Scientist: A lone aspartate sits beside a patch of valines and leucine at this site on the calponin-homology domain of Xenopus laevis sperm flagellar protein 1. The binder is a nanobody, numbered sequentially along its chain.

The target sequence is: EETMQELYTWVDTIPLSRPKRNIARDFSDGVLTAELVKFYFPKLVEMHNYVPANSTTQKLSNWTILNRKVLSKLSFSVPDDVIRKIVQCSPGVVELVLNTLRQKIEEKQ

The starting nanobody is: QLQLVESGGGLVQAGGSMRLSCAASRNLILYEVGWHRQAPGKQRELVAKIREERTDYADSVKGRFTISRDNTKNTVYLQMNSLKVEDTAVYYCAALDLLQRRTYWGQGTQVTVSS

The predicted pose of the binder on its target:
């Protein structure tokens, strides 16, 4: 859809450490999301808190820390059950979260 | 903004069945959707809600009502079986945005159960 196209266009403008081949999988560990926020607000994000991960446990940890330390300062949070869907690479879920993140970043700028 | 439109209400005899629909203007993946009802002179009460695969029901409707959703149609349903006169009320659809914590309401649909 048009909203998803705008999201993909937006993400492509941000230099990220990993290739963006599958948004649901590539963003599942939370690290690329932290990089997105750091690009706009370098002082809000300490990247050492976020460990690139393949395990469910570490992915959940990254999102929980991101939620507490970063997203809260952008005036939103992701509930634990939504985090679990992101970690499981559920189609469409992380894209909706990233759209909300985009809106919150624009509001703070 | 999210718009919700209820349909399917009307008159039904006690013991009968009816299905309510709540059509949303966009997908409901990151919403908790519930049905509430308000009988004349009473406070609005939660009847059923659905979040992902989890459902919850008021005690008064357990075993008789089933909430479900079809994400391809952006629609949430309330199947009401074994209807009783005390189920008579205006039924409202509500959707809670799980990220922004804002609740959207429909305008309601009347359900009348005659004896």
């Amino acid at each position: 859809e048009e909203t998803m196209q705008e999201l993909y266009t937006w993400v492509d403008t941000i230099p990220l450490s990993r290739p963006k081949r599958n948004i649901a999988r590539d963003f599942s560990d939370g690290v690329l999301t932290a990089e997105l926020v750091k690009f706009y607000f370098p002082k809000l994000v300490e990247m050492h808190n976020y460990v690139p991960a393949n395990s469910t446990t570490q992915k959940l940890s990254n999102w929980t820390i991101l939620n507490r330390k970063v997203l809260s300062k952008l005036s939103f949070s992701v509930p634990d059950d939504v985090i679990r869907k992101i970690v499981q690479c559920s189609p469409g879920v992380v894209e909706l979260v990233l759209n909300t993140l985009r809106q919150k970043i624009e509001e703070k700028q | 903004q999210l718009q919700l439109v209820e349909s399917g209400g009307g008159l039904v005899q006690a013991g009968g069945s009816m299905r309510l629909s709540c059509a949303a203007s966009r997908n409901l993946i990151l919403y908790e959707v519930g049905w509430h009802r308000q009988a004349p002179g009473k406070q609005r009460e939660l009847v059923a809600k659905i979040r992902e695969e989890r459902t919850d029901y008021a005690d008064s409707v357990k075993g008789r009502f089933t909430i479900s959703r079809d994400n391809t149609k952006n629609t949430v349903y309330l199947q009401m079986n074994s209807l009783k006169v005390e189920d008579t009320a205006v039924y409202y659809c509500a959707a809670l945005d799980l990220l922004q914590r804002r609740t959207y309401w429909g305008q309601g649909t009347q359900v009348t159960v005659s004896s």

How do they meet?

Colleague: The structures and outcomes here all come from comparing computed models, not from measurements. In the nanobody's CDR1 loop, I29 rests on target L96, and L30 on target V82 and L96. In CDR2, R51 forms a salt bridge with that aspartate, D81, while E52 lies near it and against target K85. In CDR3, L99 meets target V78, V97 and T100, and Q100 also leans on T100. Each mutant is compared with the template, the best design so far.

Scientist: Would the nanobody mutant L99V bind less well than the template?

Colleague: Yes, it is predicted to bind far less well. Leucine spans target V78, V97 and T100, whereas valine leaves no reliable binding arrangement. The shorter side chain probably cannot reach across that patch.

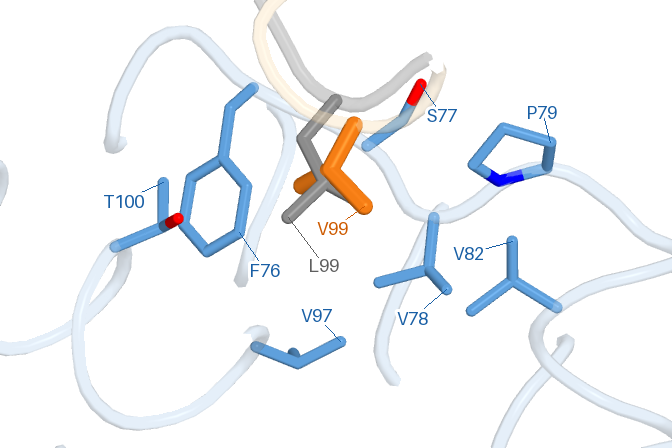
L99V near target V78, V97 and T100, with the old side chain gray, the new one orange and target residues blue. In every panel, a dashed line is a polar contact in that particular model; the text counts only contacts that most of the models share.

Scientist: In which direction does L99Y shift affinity?

Colleague: Sharply downward, in the prediction. The complex becomes too uncertain to assign contacts. Tyrosine's bulky ring and polar hydroxyl may fit poorly where leucine lies against the target's valines.

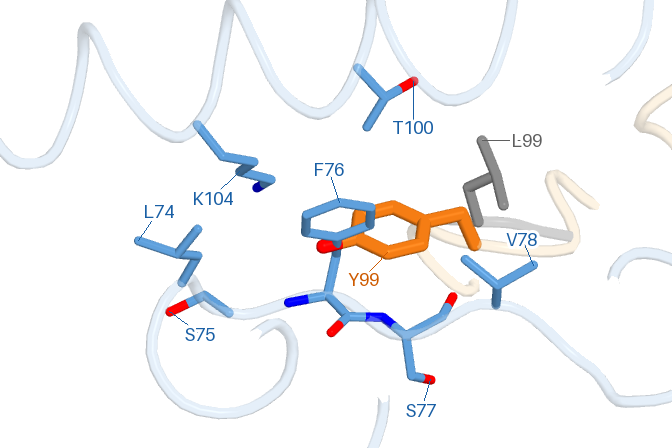
L99Y laid onto the template's pose, near target F76, V78 and T100.

Scientist: Before I order L30V, does it hurt binding?

Colleague: Yes, predicted binding suffers. Valine still meets target V82 and L96. Nanobody I29 even gains contacts with target K85 and V93, and nanobody L99 with target L96, so the contacts alone don't explain the drop.

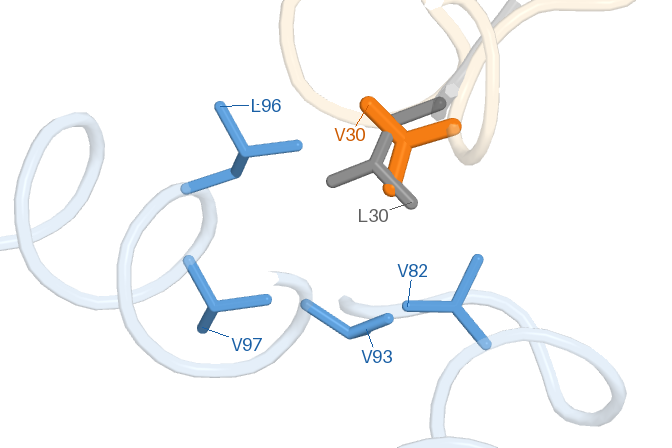
L30V beside target V82, V93 and L96.

Scientist: Could L99E weaken the interaction?

Colleague: Yes, it is expected to weaken it greatly. Leucine's packing gives way to an uncertain placement of the nanobody. Burying a charge against target V78 and V97 would presumably be costly, since they cannot replace the water that glutamate loses.

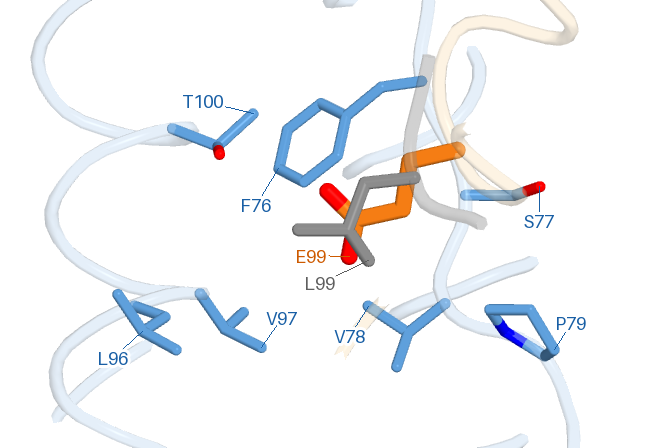
L99E laid onto the template's pose, near target V78, V97 and T100.

Scientist: After the L98Y mutation, does binding go down?

Colleague: Yes, modelled binding falls steeply. This CDR3 leucine only grazes target S77, P79 and V82, yet tyrosine yields no dependable complex. A lightly touching position may still lack room for a ring.

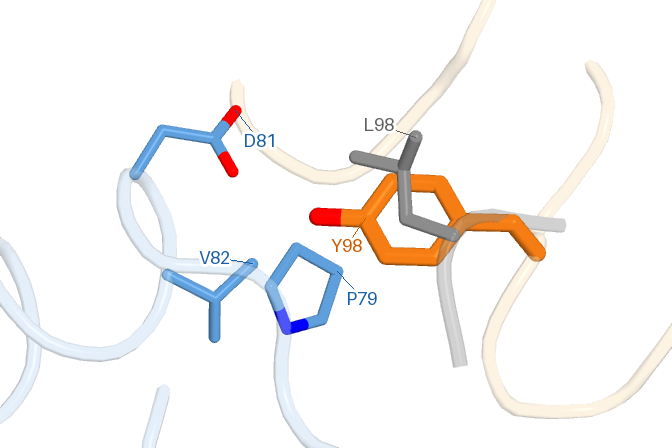
L98Y beside target P79, D81 and V82.

Scientist: Would L99F bind better or worse than the template?

Colleague: Far worse, by prediction, with no trustworthy fit against target V78, V97 and T100. Phenylalanine is hydrophobic like leucine, which suggests that this position depends on shape as well as greasiness.

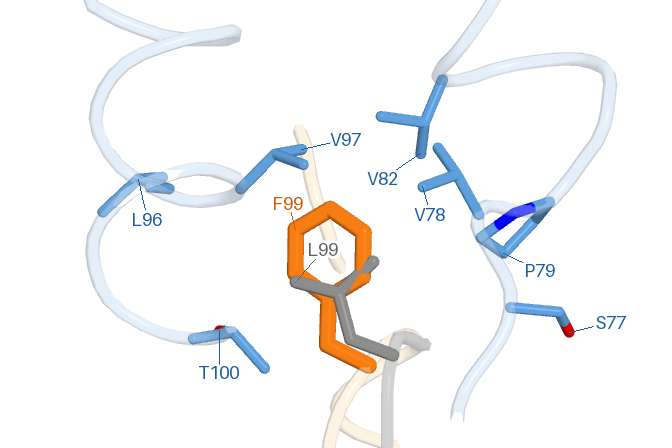
L99F among target V78, V97 and T100.

Scientist: Would E52K bind less well than the template?

Colleague: Yes, much less well in the model. Glutamate sits near the like charge of target D81, so lysine looks attractive, but the mutant has no convincing docking. The position also touches target K85, which might repel a second lysine.

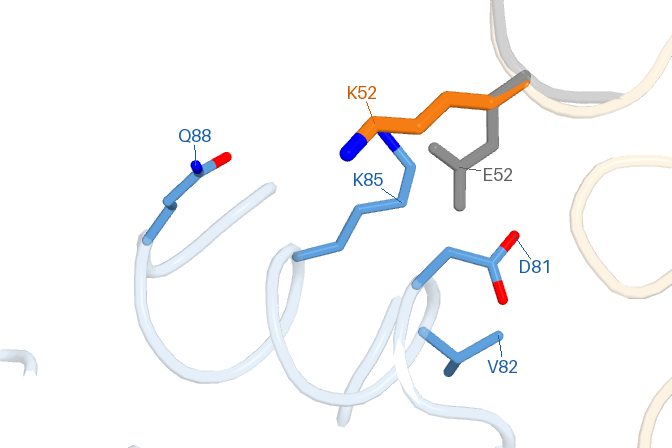
E52K laid onto the template's pose, near target D81 and K85.

Scientist: Which way does I29F move affinity?

Colleague: Downward; computed affinity drops. Isoleucine touches target L96, and phenylalanine reaches both V93 and L96. The added contact doesn't account for the loss, though a rigid ring may sit awkwardly on that helix.

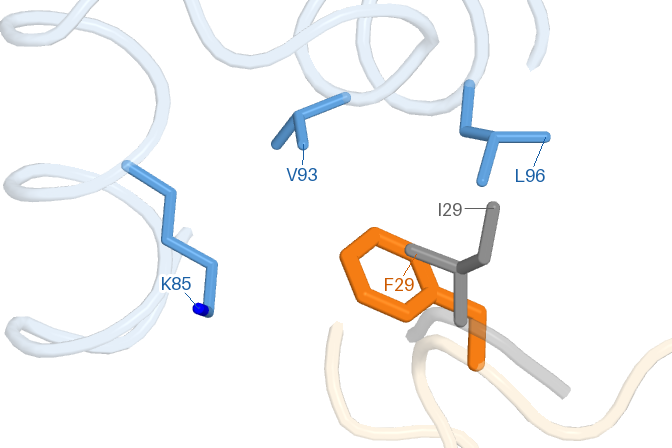
I29F beside target K85, V93 and L96.

Scientist: Before I put I29L on the order sheet, does it hurt binding?

Colleague: No, it is predicted to help, and I29L joins the template. Leucine keeps target L96 and adds V93. Since phenylalanine reaches the same pair, the benefit plausibly comes from how the smaller, flexible side chain fits.

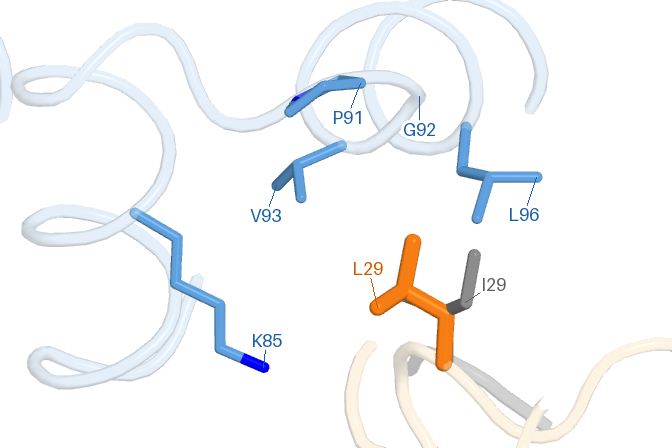
I29L beside target G92, V93 and L96.

Scientist: Could L98W weaken the interaction?

Colleague: Yes, a large loss is expected. Leucine brushes target S77, P79 and V82, while the tryptophan mutant cannot be placed with confidence. Together with tyrosine, that points to limited space.

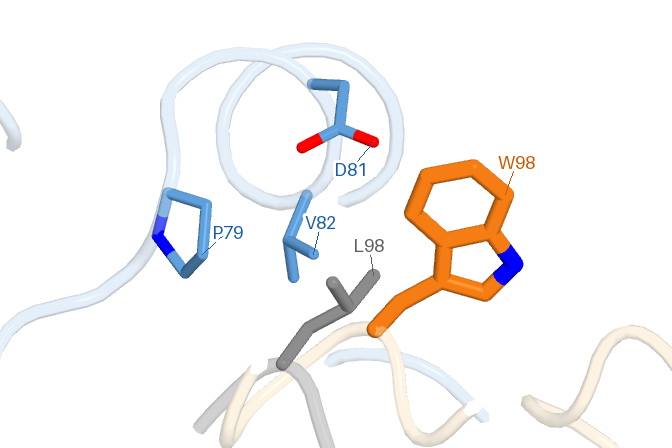
L98W beside target P79, D81 and V82.

Scientist: Does binding go down after Q100I?

Colleague: No, predicted binding rises greatly, and the template takes on Q100I. Glutamine rests on target T100, whereas isoleucine only skims F76, T100 and K104. Elsewhere, nanobody R54 gains a salt bridge to target D81, nanobody L99 gains a backbone-to-backbone hydrogen bond with target S77, and nanobody E52 no longer crowds D81's charge. The benefit may therefore come from the whole interface settling differently.

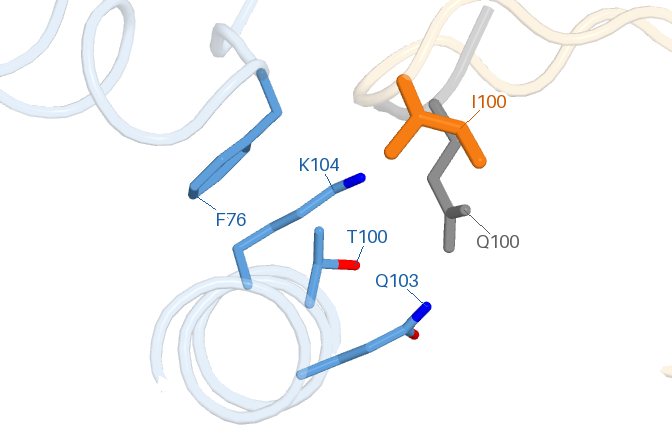
Q100I near target F76, T100 and K104.

Scientist: Would E52Q bind better or worse than this template?

Colleague: Better, the model predicts, so E52Q is carried forward. In this template, glutamate lies against target K85 and forms a salt bridge with it; glutamine only brushes D81, V82 and K85. Losing a bridge doesn't explain a gain. Given the lysine result, though, a neutral residue may suit a spot between opposite target charges.

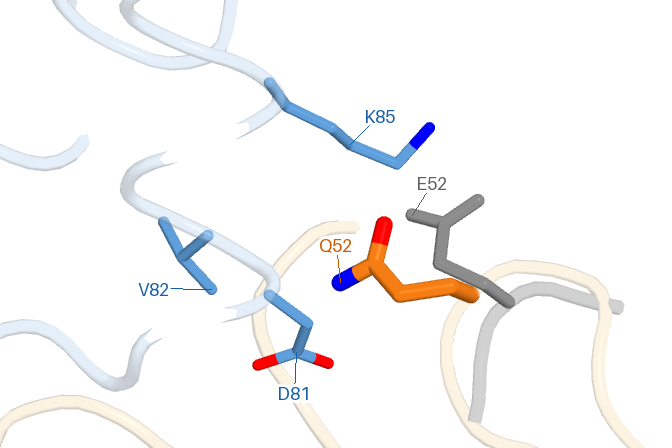
E52Q beside target D81, V82 and K85.

Scientist: Would R51F bind less well than the template?

Colleague: Yes, its predicted binding is far weaker. Arginine pairs with the negative charge of target D81. Phenylalanine still touches that aspartate but offers neither a countercharge nor a hydrogen bond, which likely explains the loss.

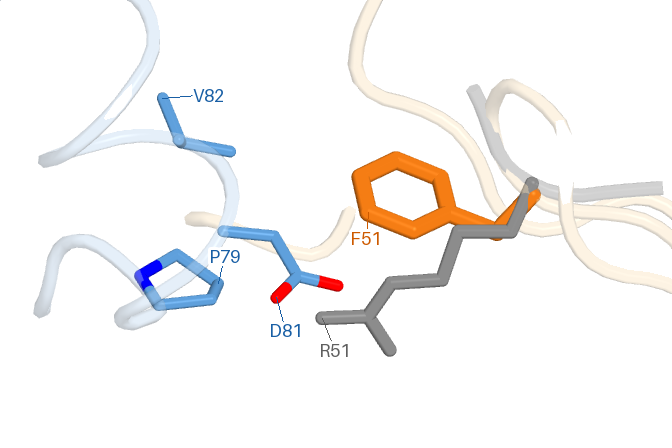
R51F beside target P79, D81 and V82.

Scientist: Predict the direction in which L99I shifts affinity.

Colleague: Downward, with a large computed drop. Isoleucine keeps the backbone hydrogen bond to target S77 and the contacts with V78 and T100, but trades V97 for F76. Branching closer to the backbone, as valine also does, seems to spoil the reach toward V97.

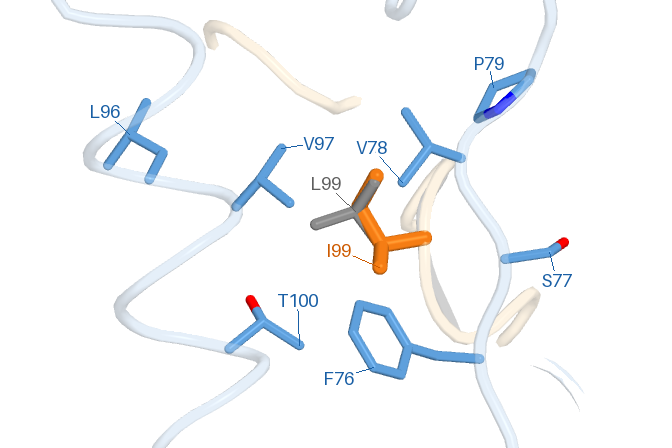
L99I among target F76, S77, V78, V97 and T100.

Scientist: If I order L30Y, does binding suffer?

Colleague: Yes, badly, according to the prediction. Tyrosine retains target V82 and L96 and adds V93, but nanobody L29 loses its hold on target L96. The ring may gain its contact at its neighbor's expense.

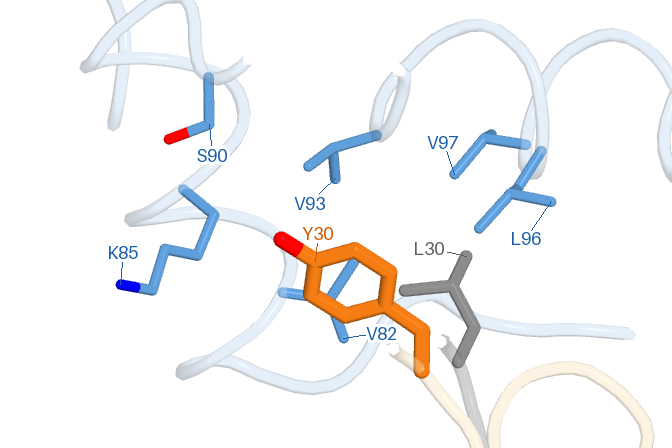
L30Y among target V82, V93 and L96.

Scientist: Could L29D weaken the interaction?

Colleague: Yes, it is expected to. The template's leucine lies on target L96, which aspartate hardly reaches. Nanobody Q52 gains a hydrogen bond to target K85, apparently too little to repay the lost hydrophobic contact.

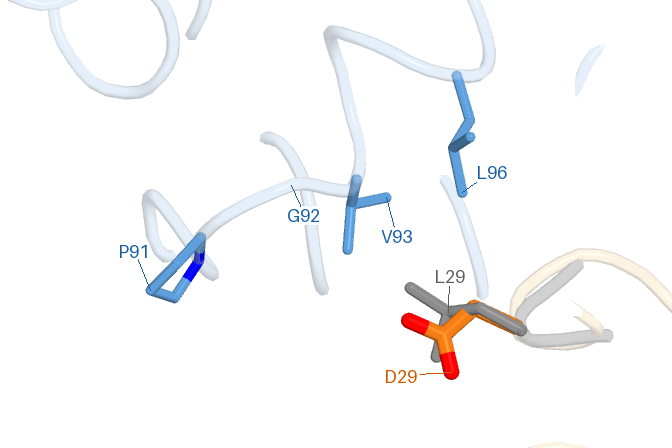
L29D near target G92, V93 and L96.

Scientist: With L30K, does binding go down?

Colleague: Yes, modelled binding drops a long way. Leucine covers target V82 and L96, while lysine leaves the binding geometry unresolved. Its charge probably finds no partner on those nonpolar side chains.

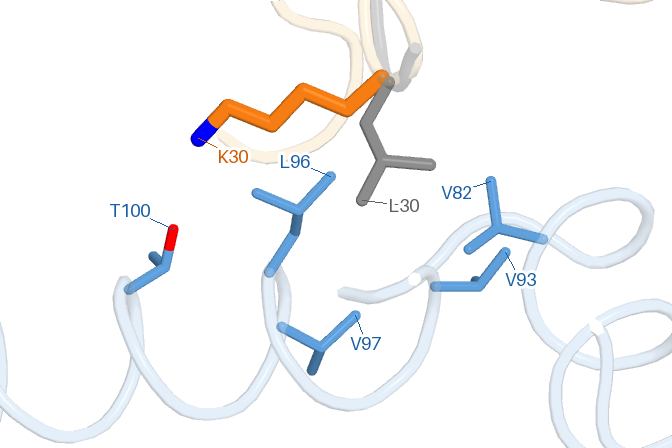
L30K laid onto the template's pose, near target V82, V93 and L96.

Scientist: Which design ranks best overall?

Colleague: The one carrying I29L, E52Q and Q100I. It has a confidently modelled interface and is predicted to bind far better than the starting nanobody.

Its sequence is: QLQLVESGGGLVQAGGSMRLSCAASRNLLLYEVGWHRQAPGKQRELVAKIRQERTDYADSVKGRFTISRDNTKNTVYLQMNSLKVEDTAVYYCAALDLLIRRTYWGQGTQVTVSS

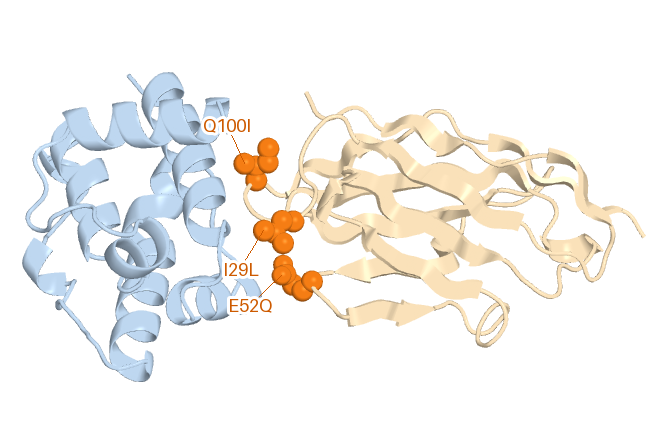
The whole final complex, with the target pale blue, the nanobody pale orange and side chains that differ from the start as orange spheres.

Scientist: So what does this target want from a binder?

Colleague: The predictions favor leucines on its hydrophobic patch and a positive charge at the edge. Nanobody L99 covers target V78, V97 and T100 while its backbone bonds to S77, and even isoleucine is a poor substitute. Nanobody L30 covers target V82 and L96, nanobody L29 adds to the packing on L96, and nanobody L98 rests on target P79. Nanobody R51 supplies the salt bridge to target D81.

Around that core, they favor neutral glutamine at nanobody position 52 and isoleucine at 100, though neither makes much direct contact. They disfavor aromatic rings at 29, 30, 51, 98 and 99, shortening to valine at 30 or 99, the charged residues tried at 29, 30 and 99, and lysine at 52.